Engineer: The target is RuvA, a subunit of the Holliday junction branch migration complex, from Planctomycetota: MIVRMTGTVSEVHDDYTVIDHDGLGYEVLVCGYALGELNACLGREVTLHTLEYLEGSAAGGNMIPRLVGFLHAEDRAFFKKFITVKGMGVRKAIKALAEPIGGVAAAIEAGDARSLARLPGIGKRAAEQIIAELKGKVADFALGTVEIAEPVGTTEAWPAELRDALQVMIALGERRAEGQRWLERAVQLNPGSHTVEDWVRLAYRVRSSSEG

The starting minibinder is: QERERFSDEFLRELLERYSFRELRRDFRRRLIRFAGKDPGIPREIVRLFLALLRYLKRQAKKKKKKQ

Here is the predicted structure of the unmutated complex.
């Protein structure tokens, strides 16, 4: 199965991008929330985390492999859980994820059916089903969207090495909430004092272990 | 420590050959790939990235003073 694709972003459309690699153009479906970042990458090389699936008619027989692409591995991981919900197909999920996944995950964990029902293609019944199946299972994805995001208070007491490690991860392109979450777990698993380099390594090890 | 392991000449040449965005993407990819396998490789990548950030910060200060 194709799980990663590196190439040049040659086209960005409403629900797909074209990735050029070795003279081939690959149509890769994308969620609406990623379009802004993908447009900023036009003409540049990117690596997408991909999910391959078979798309076909209800009659069967005409199954076409499709790719869904994500700039961040966490987004693919959330998407994989999201499409496990009864009645949630890949196309429905792509349409629904017009907003960053952190906000969707937060709404799920809060049991906020009203917010979920405002997602494209998601009605009240689907929103309730999403909550019933995913509440308690997507908290790790929710951290980056807390509007009151106790952002600074929770890291102010950190040793300088941990604060510096978080800044390194942010500079590497990680979301603050994701980096903070991985470092918090790394501290739990590896008590004691570590260098900035080791904290960053341990955080990425936590990230890799959470890939299920 | 031995933070001078990466000379300004080396860092300058690296940035002439690759954009910061390209380097950042490559460093992140390698950190993800090797974090659970070999602690030495991730540590060296972070040391190099830190040196690069400090270099860019020094260059930004020089440019601001010149302007």
């Amino acid at each position: 199965m194709i799980v990663r694709m590196t190439g040049t972003v040659s086209e960005v459309h409403d629900d797909y991008t074209v990735i050029d690699h070795d003279g081939l153009g690959y149509e890769v479906l994308v969620c609406g929330y990623a379009l802004g970042e993908l447009n900023a990458c036009l003409g540049r090389e990117v690596t997408l985390h991909t999910l391959e699936y078979l798309e076909g008619s209800a009659a069967g027989g005409n199954m076409i492999p499709r790719l869904v692409g994500f700039l961040h591995a966490e987004d693919r991981a959330f998407f994989k859980k999201f499409i496990t919900v009864k009645g949630m197909g890949v196309r429905k999920a792509i349409k629904a994820l017009a907003e960053p996944i952190g906000g969707v995950a937060a709404a799920i964990e809060a049991g906020d059916a009203r917010s979920l029902a405002r997602l494209p293609g998601i009605g009240k019944r689907a929103a309730e089903q999403i909550i019933a199946e995913l509440k308690g299972k997507v908290a790790d994805f929710a951290l980056g969207t807390v509007e009151i995001a106790e952002p600074v208070g929770t890291t102010e007491a950190w040793p300088a090495e941990l604060r510096d490690a978080l800044q390194v991860m942010i500079a590497l392109g990680e979301r603050r909430a994701e980096g903070q979450r991985w470092l918090e777990r790394a501290v739990q698993l590896n008590p004691g004092s570590h260098t900035v380099e080791d904290w960053v390594r341990l955080a990425y090890r936590v990230r890799s272990s959470s890939e299920g | 420590q031995e933070r001078e392991r990466f000379s300004d000449e080396f860092l300058r040449e690296l940035l002439e050959r690759y954009s910061f965005r390209e380097l950042r993407r490559d460093f992140r990819r390698r950190l993800i790939r090797f974090a659970g396998k070999d602690p030495g490789i991730p540590r060296e990548i972070v040391r190099l990235f830190l040196a690069l950030l400090r270099y860019l910060k020094r260059q930004a200060k020089k440019k601001k003073k010149k302007q």

Where does it sit?

Analyst: Its second and third helices cover a nonpolar patch formed by the target's V168, A171, L172, V200 and Y204. Around it, binder arginines pair with the target's E174, E197 and D198. The binder ends at position 67, so higher numbers always belong to the target. All structures and binding effects here come from computation, not measurement.

Engineer: What does A35M do?

Analyst: It is predicted to weaken binding greatly. A35, in helix 2, lies against Y204 and R205, and the mutant has no reliable placement on the target. Methionine may crowd that spot.

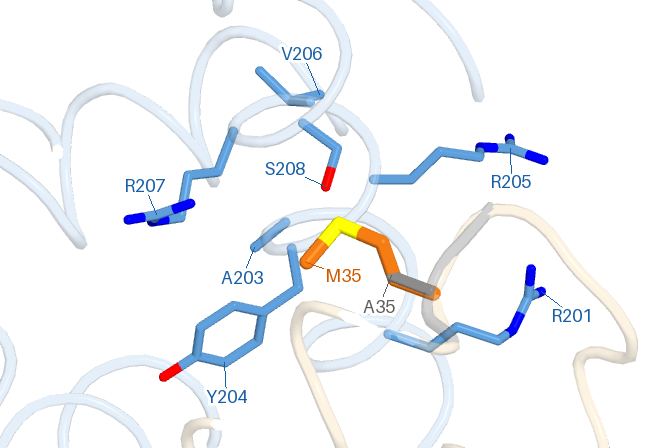
A35M near target Y204 and R205, with the old side chain gray, the new one orange and target residues blue. In every panel, a dashed line is a polar contact in that particular model; the text follows the consensus of the predictions, so the two can differ.

Engineer: And I32A/P39S/V46I?

Analyst: This is expected to be a much weaker binder. In the baseline, I32 meets Y204 and R207, while in helix 3, P39 meets R201 and V46 meets E197 and V200. The mutant's position is uncertain, and no single change can be blamed.

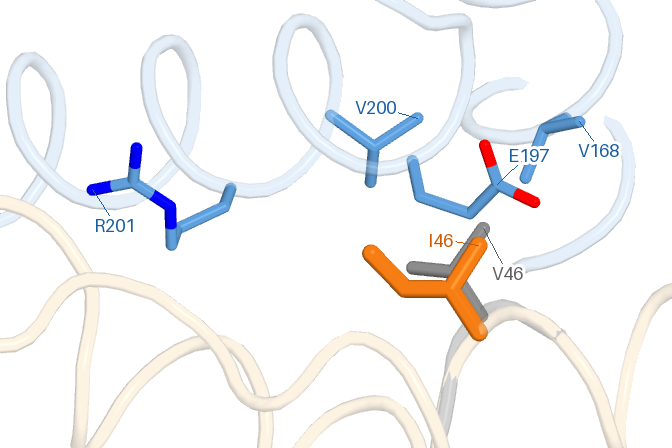
V46I beside target E197 and V200.

Engineer: How about A35G/G36L/F49Y?

Analyst: The predicted effect is strongly negative, with no dependable docking. Glycine removes the methyl facing Y204, leucine enlarges a loop residue that grazes R205, and tyrosine brings a hydroxyl to where F49 covers V168, A171 and L172. Any of these could contribute.

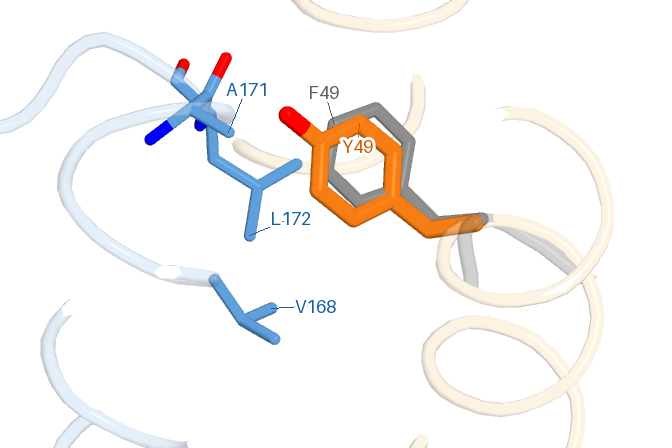
F49Y beside target V168, A171 and L172.

Engineer: What about R21P/R24M/I32A?

Analyst: It is far inferior by the score, and its placement is unresolved. R21 has no steady partner, but proline could distort helix 2. That helix also carries R24, against L172, and I32, whose bulk beside Y204 alanine cannot replace.

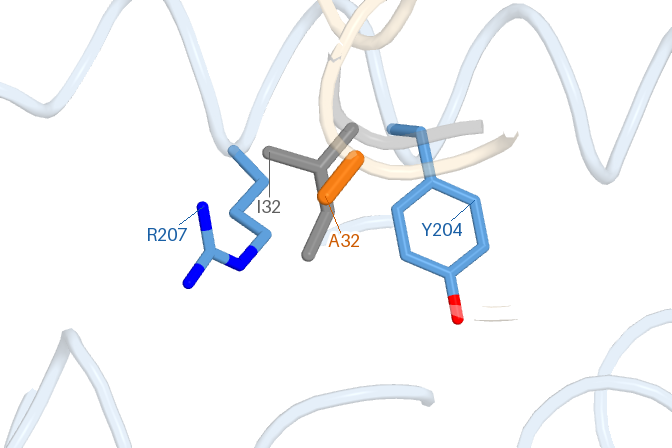
I32A beside target Y204 and R207.

Engineer: What happens with L50R?

Analyst: It is predicted to strengthen binding. L50, in helix 3, touches V168. Arginine keeps that contact, adds V196 and forms a salt bridge with E197, which R47 gives up as the binder shifts. A long nonpolar stem with a positive tip seems to suit the boundary between hydrophobic and acidic surface. This becomes the baseline.

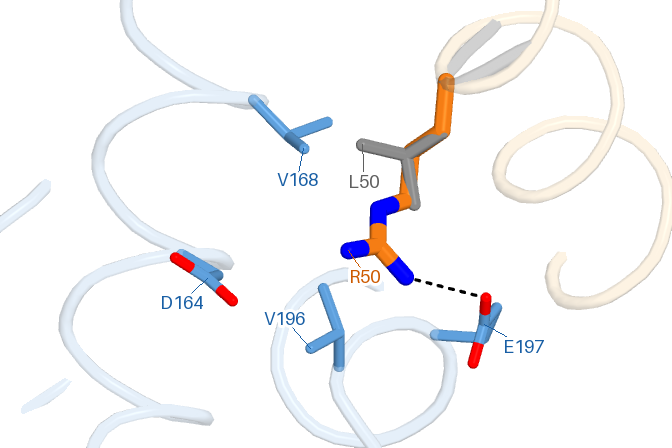
L50R among target D164, V168, V196 and E197.

Engineer: And R21F/G36D/K64R on top of that?

Analyst: The mutant is predicted to bind more tightly. R21, touching E74 in this baseline, gives way to a ring nestled among E99, G103, V104, S115 and L119. D36 rests against R205, and R64 forms a salt bridge with D140 where lysine had no steady partner. The binder shifts, bringing S19 to S115, F20 to G103 and E22 into a salt bridge with R118. The broader interface probably helps, though the credit cannot be divided. All three changes carry forward.

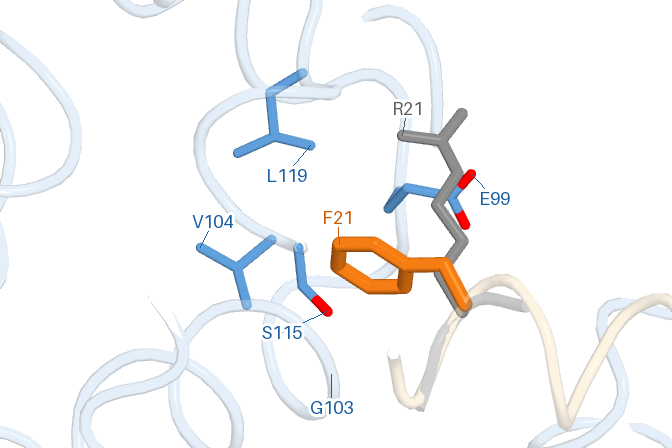
R21F among target E99, G103, V104, S115 and L119.

Engineer: What does E2K/R5N/F27I give?

Analyst: The predicted effect is negative. Positions 2 and 5 make no lasting target contact before or after. I27, in helix 2, meets L172 more fully than F27 does, but L31 loses L172 and F20 loses L143. Those losses may outweigh the contacts gained.

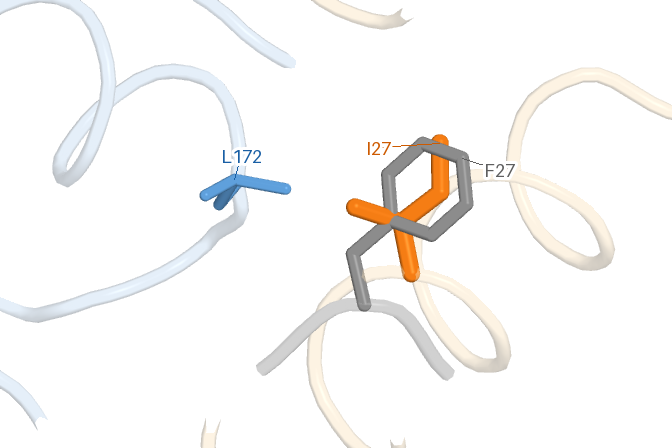
F27I beside target L172.

Engineer: How does L31N/P39Y/K63H fare?

Analyst: It is predicted to bind far more weakly, with no trustworthy placement. Asparagine puts a polar group where L31 covers L172 and Y204, and tyrosine adds bulk where P39 meets R201. Histidine might ease the repulsion between K63 and K135, but any benefit is hidden.

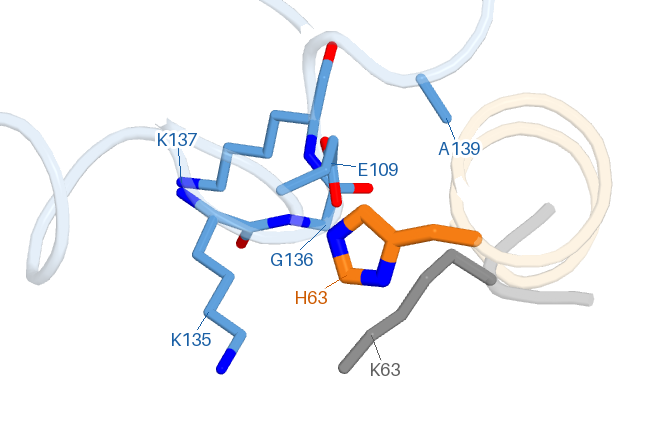
K63H near target E109 and K135.

Engineer: And F21A/R28E/A35M?

Analyst: This is much inferior by the score. A21 only brushes the target, giving up the ring's contacts, and neighboring S19 and F20 lose contacts too. In helix 2, E28 replaces a salt bridge to E174 with like charges side by side. Both are plausible costs. M35 does find room against Y204, R205 and S208 here, so crowding is at best a partial explanation for A35M alone.

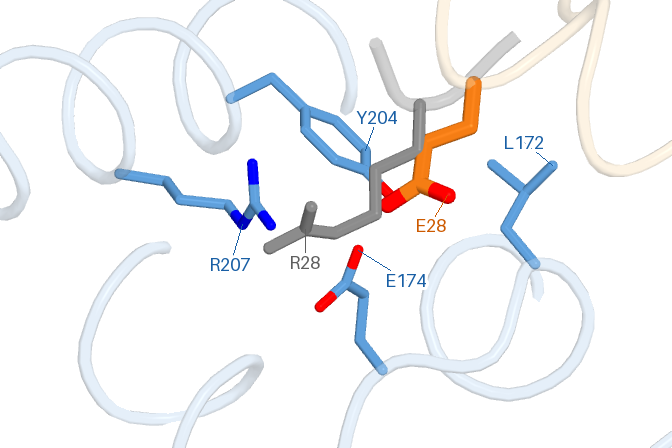
R28E near target E174, Y204 and R207.

Engineer: What about L31I?

Analyst: It is predicted to weaken binding sharply. Leucine spans L172 and Y204, whereas isoleucine keeps only Y204. The binder shifts, parting S19 from S115, F20 from L143 and L53 from A171. Isoleucine branches closer to the backbone, so shape appears to matter here as well as hydrophobicity.

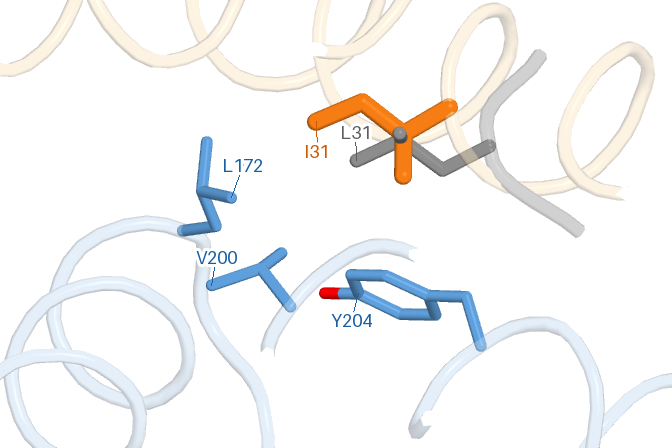
L31I near target L172, V200 and Y204.

Engineer: What does L15M/R17E/Y18L do?

Analyst: It is expected to be a far weaker binder, and cannot be placed with confidence. L15 and R17, in helix 1, and Y18, in the following loop, only skim D112 or R114. Such light contacts do not explain the result, though the binder's own fold may suffer.

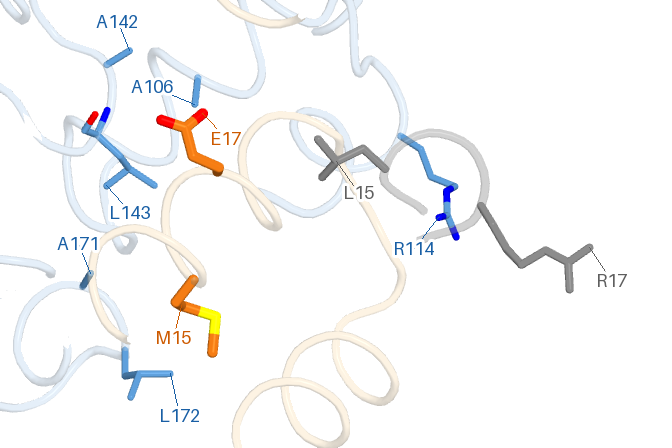
L15M and R17E, with target A106, R114 and L143.

Engineer: And L15F/F49L/L53E?

Analyst: The predicted effect is heavily negative. F15 loses the faint contact with D112. In helix 3, L49 keeps A171 and L172 but misses V168, while E53 leaves L143 and hardly reaches A171. The binder shifts and F21 loses E99. Less nonpolar coverage, with a charge beside it, is a plausible cause.

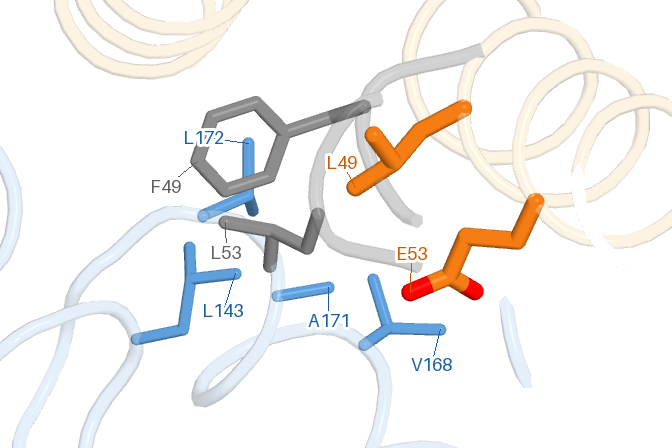
F49L and L53E near target L143, V168, A171 and L172.

Engineer: How about L53F?

Analyst: It is predicted to bind more weakly. The ring touches L143 and A171 just as leucine does, but K57, a turn along, no longer rests against G144. Extra bulk may disturb that neighbor.

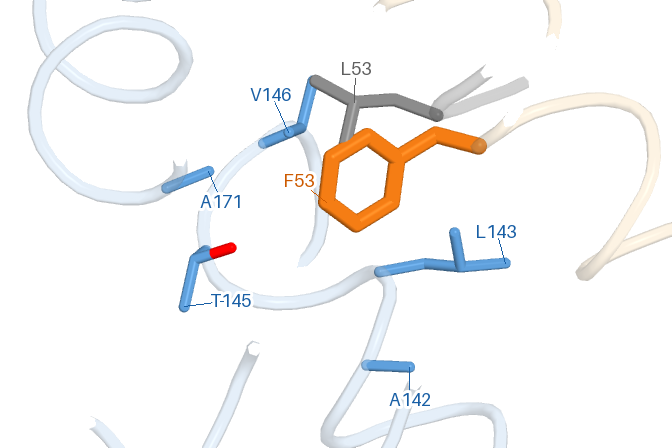
L53F beside target L143 and A171.

Engineer: What happens with P42A?

Analyst: It is inferior by the score. Both residues touch R201 from early in helix 3, so the local contact explains little. Elsewhere, R24 and R28 gain contacts, while L31 loses L172 and F20 trades L143 for A106. Proline may help set how the helices sit.

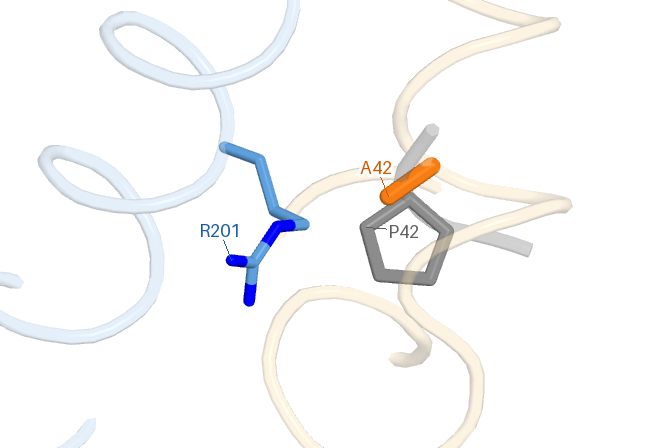
P42A beside target R201.

Engineer: And K57R?

Analyst: Predicted binding is essentially unchanged. K57, in helix 3, hydrogen-bonds to the backbone of G144 and lies along that loop, including T145. Arginine leans on L143 instead, and other gains and losses seem to cancel. The baseline keeps lysine.

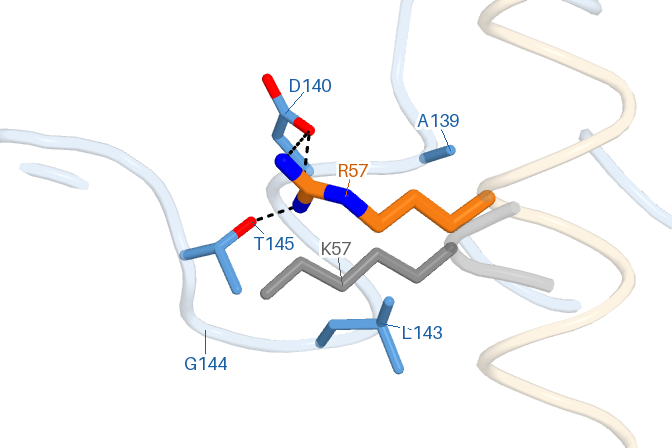
K57R near target L143, G144 and T145.

Engineer: Which design comes out best overall?

Analyst: The one carrying R21F/G36D/L50R/K64R, which has a confidently modelled interface and is expected to be a stronger binder than the start: QERERFSDEFLRELLERYSFFELRRDFRRRLIRFADKDPGIPREIVRLFRALLRYLKRQAKKKRKKQ

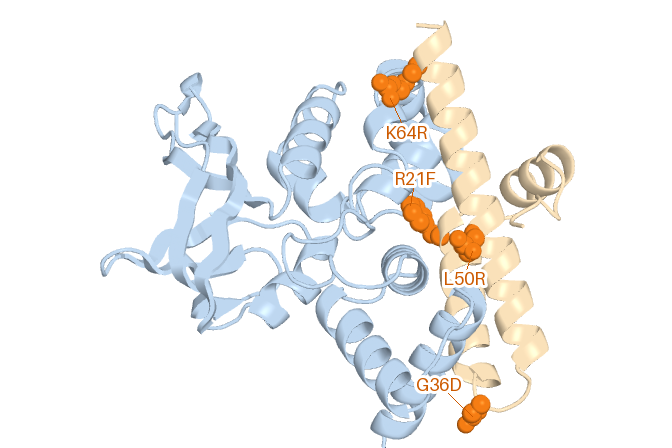
The final complex, with the target pale blue, the binder pale orange and the changed side chains as orange spheres.

Engineer: So what does this target want from a binder?

Analyst: The predictions favor a closely fitted nonpolar center: leucine at 31 across L172 and Y204, alanine at 35, leucine at 53 against L143 and A171, and proline at 42. Single changes support each of these. I32, V46 and F49 also cover the center, but are only changed in combinations.

At the rim, they favor arginine at 50, reaching D164 and E197 in the final model, and accept lysine or arginine at 57. R28 and R43 pair with E174 and D198. An aromatic F21 near V104 and L119, D36 by R205 and R64 by D140 are favored as a group.

They argue against added bulk at 35 or 53 and isoleucine at 31. With less certainty, they also disfavor polar groups in the center, a negative charge facing E174, and reworking the end of helix 1.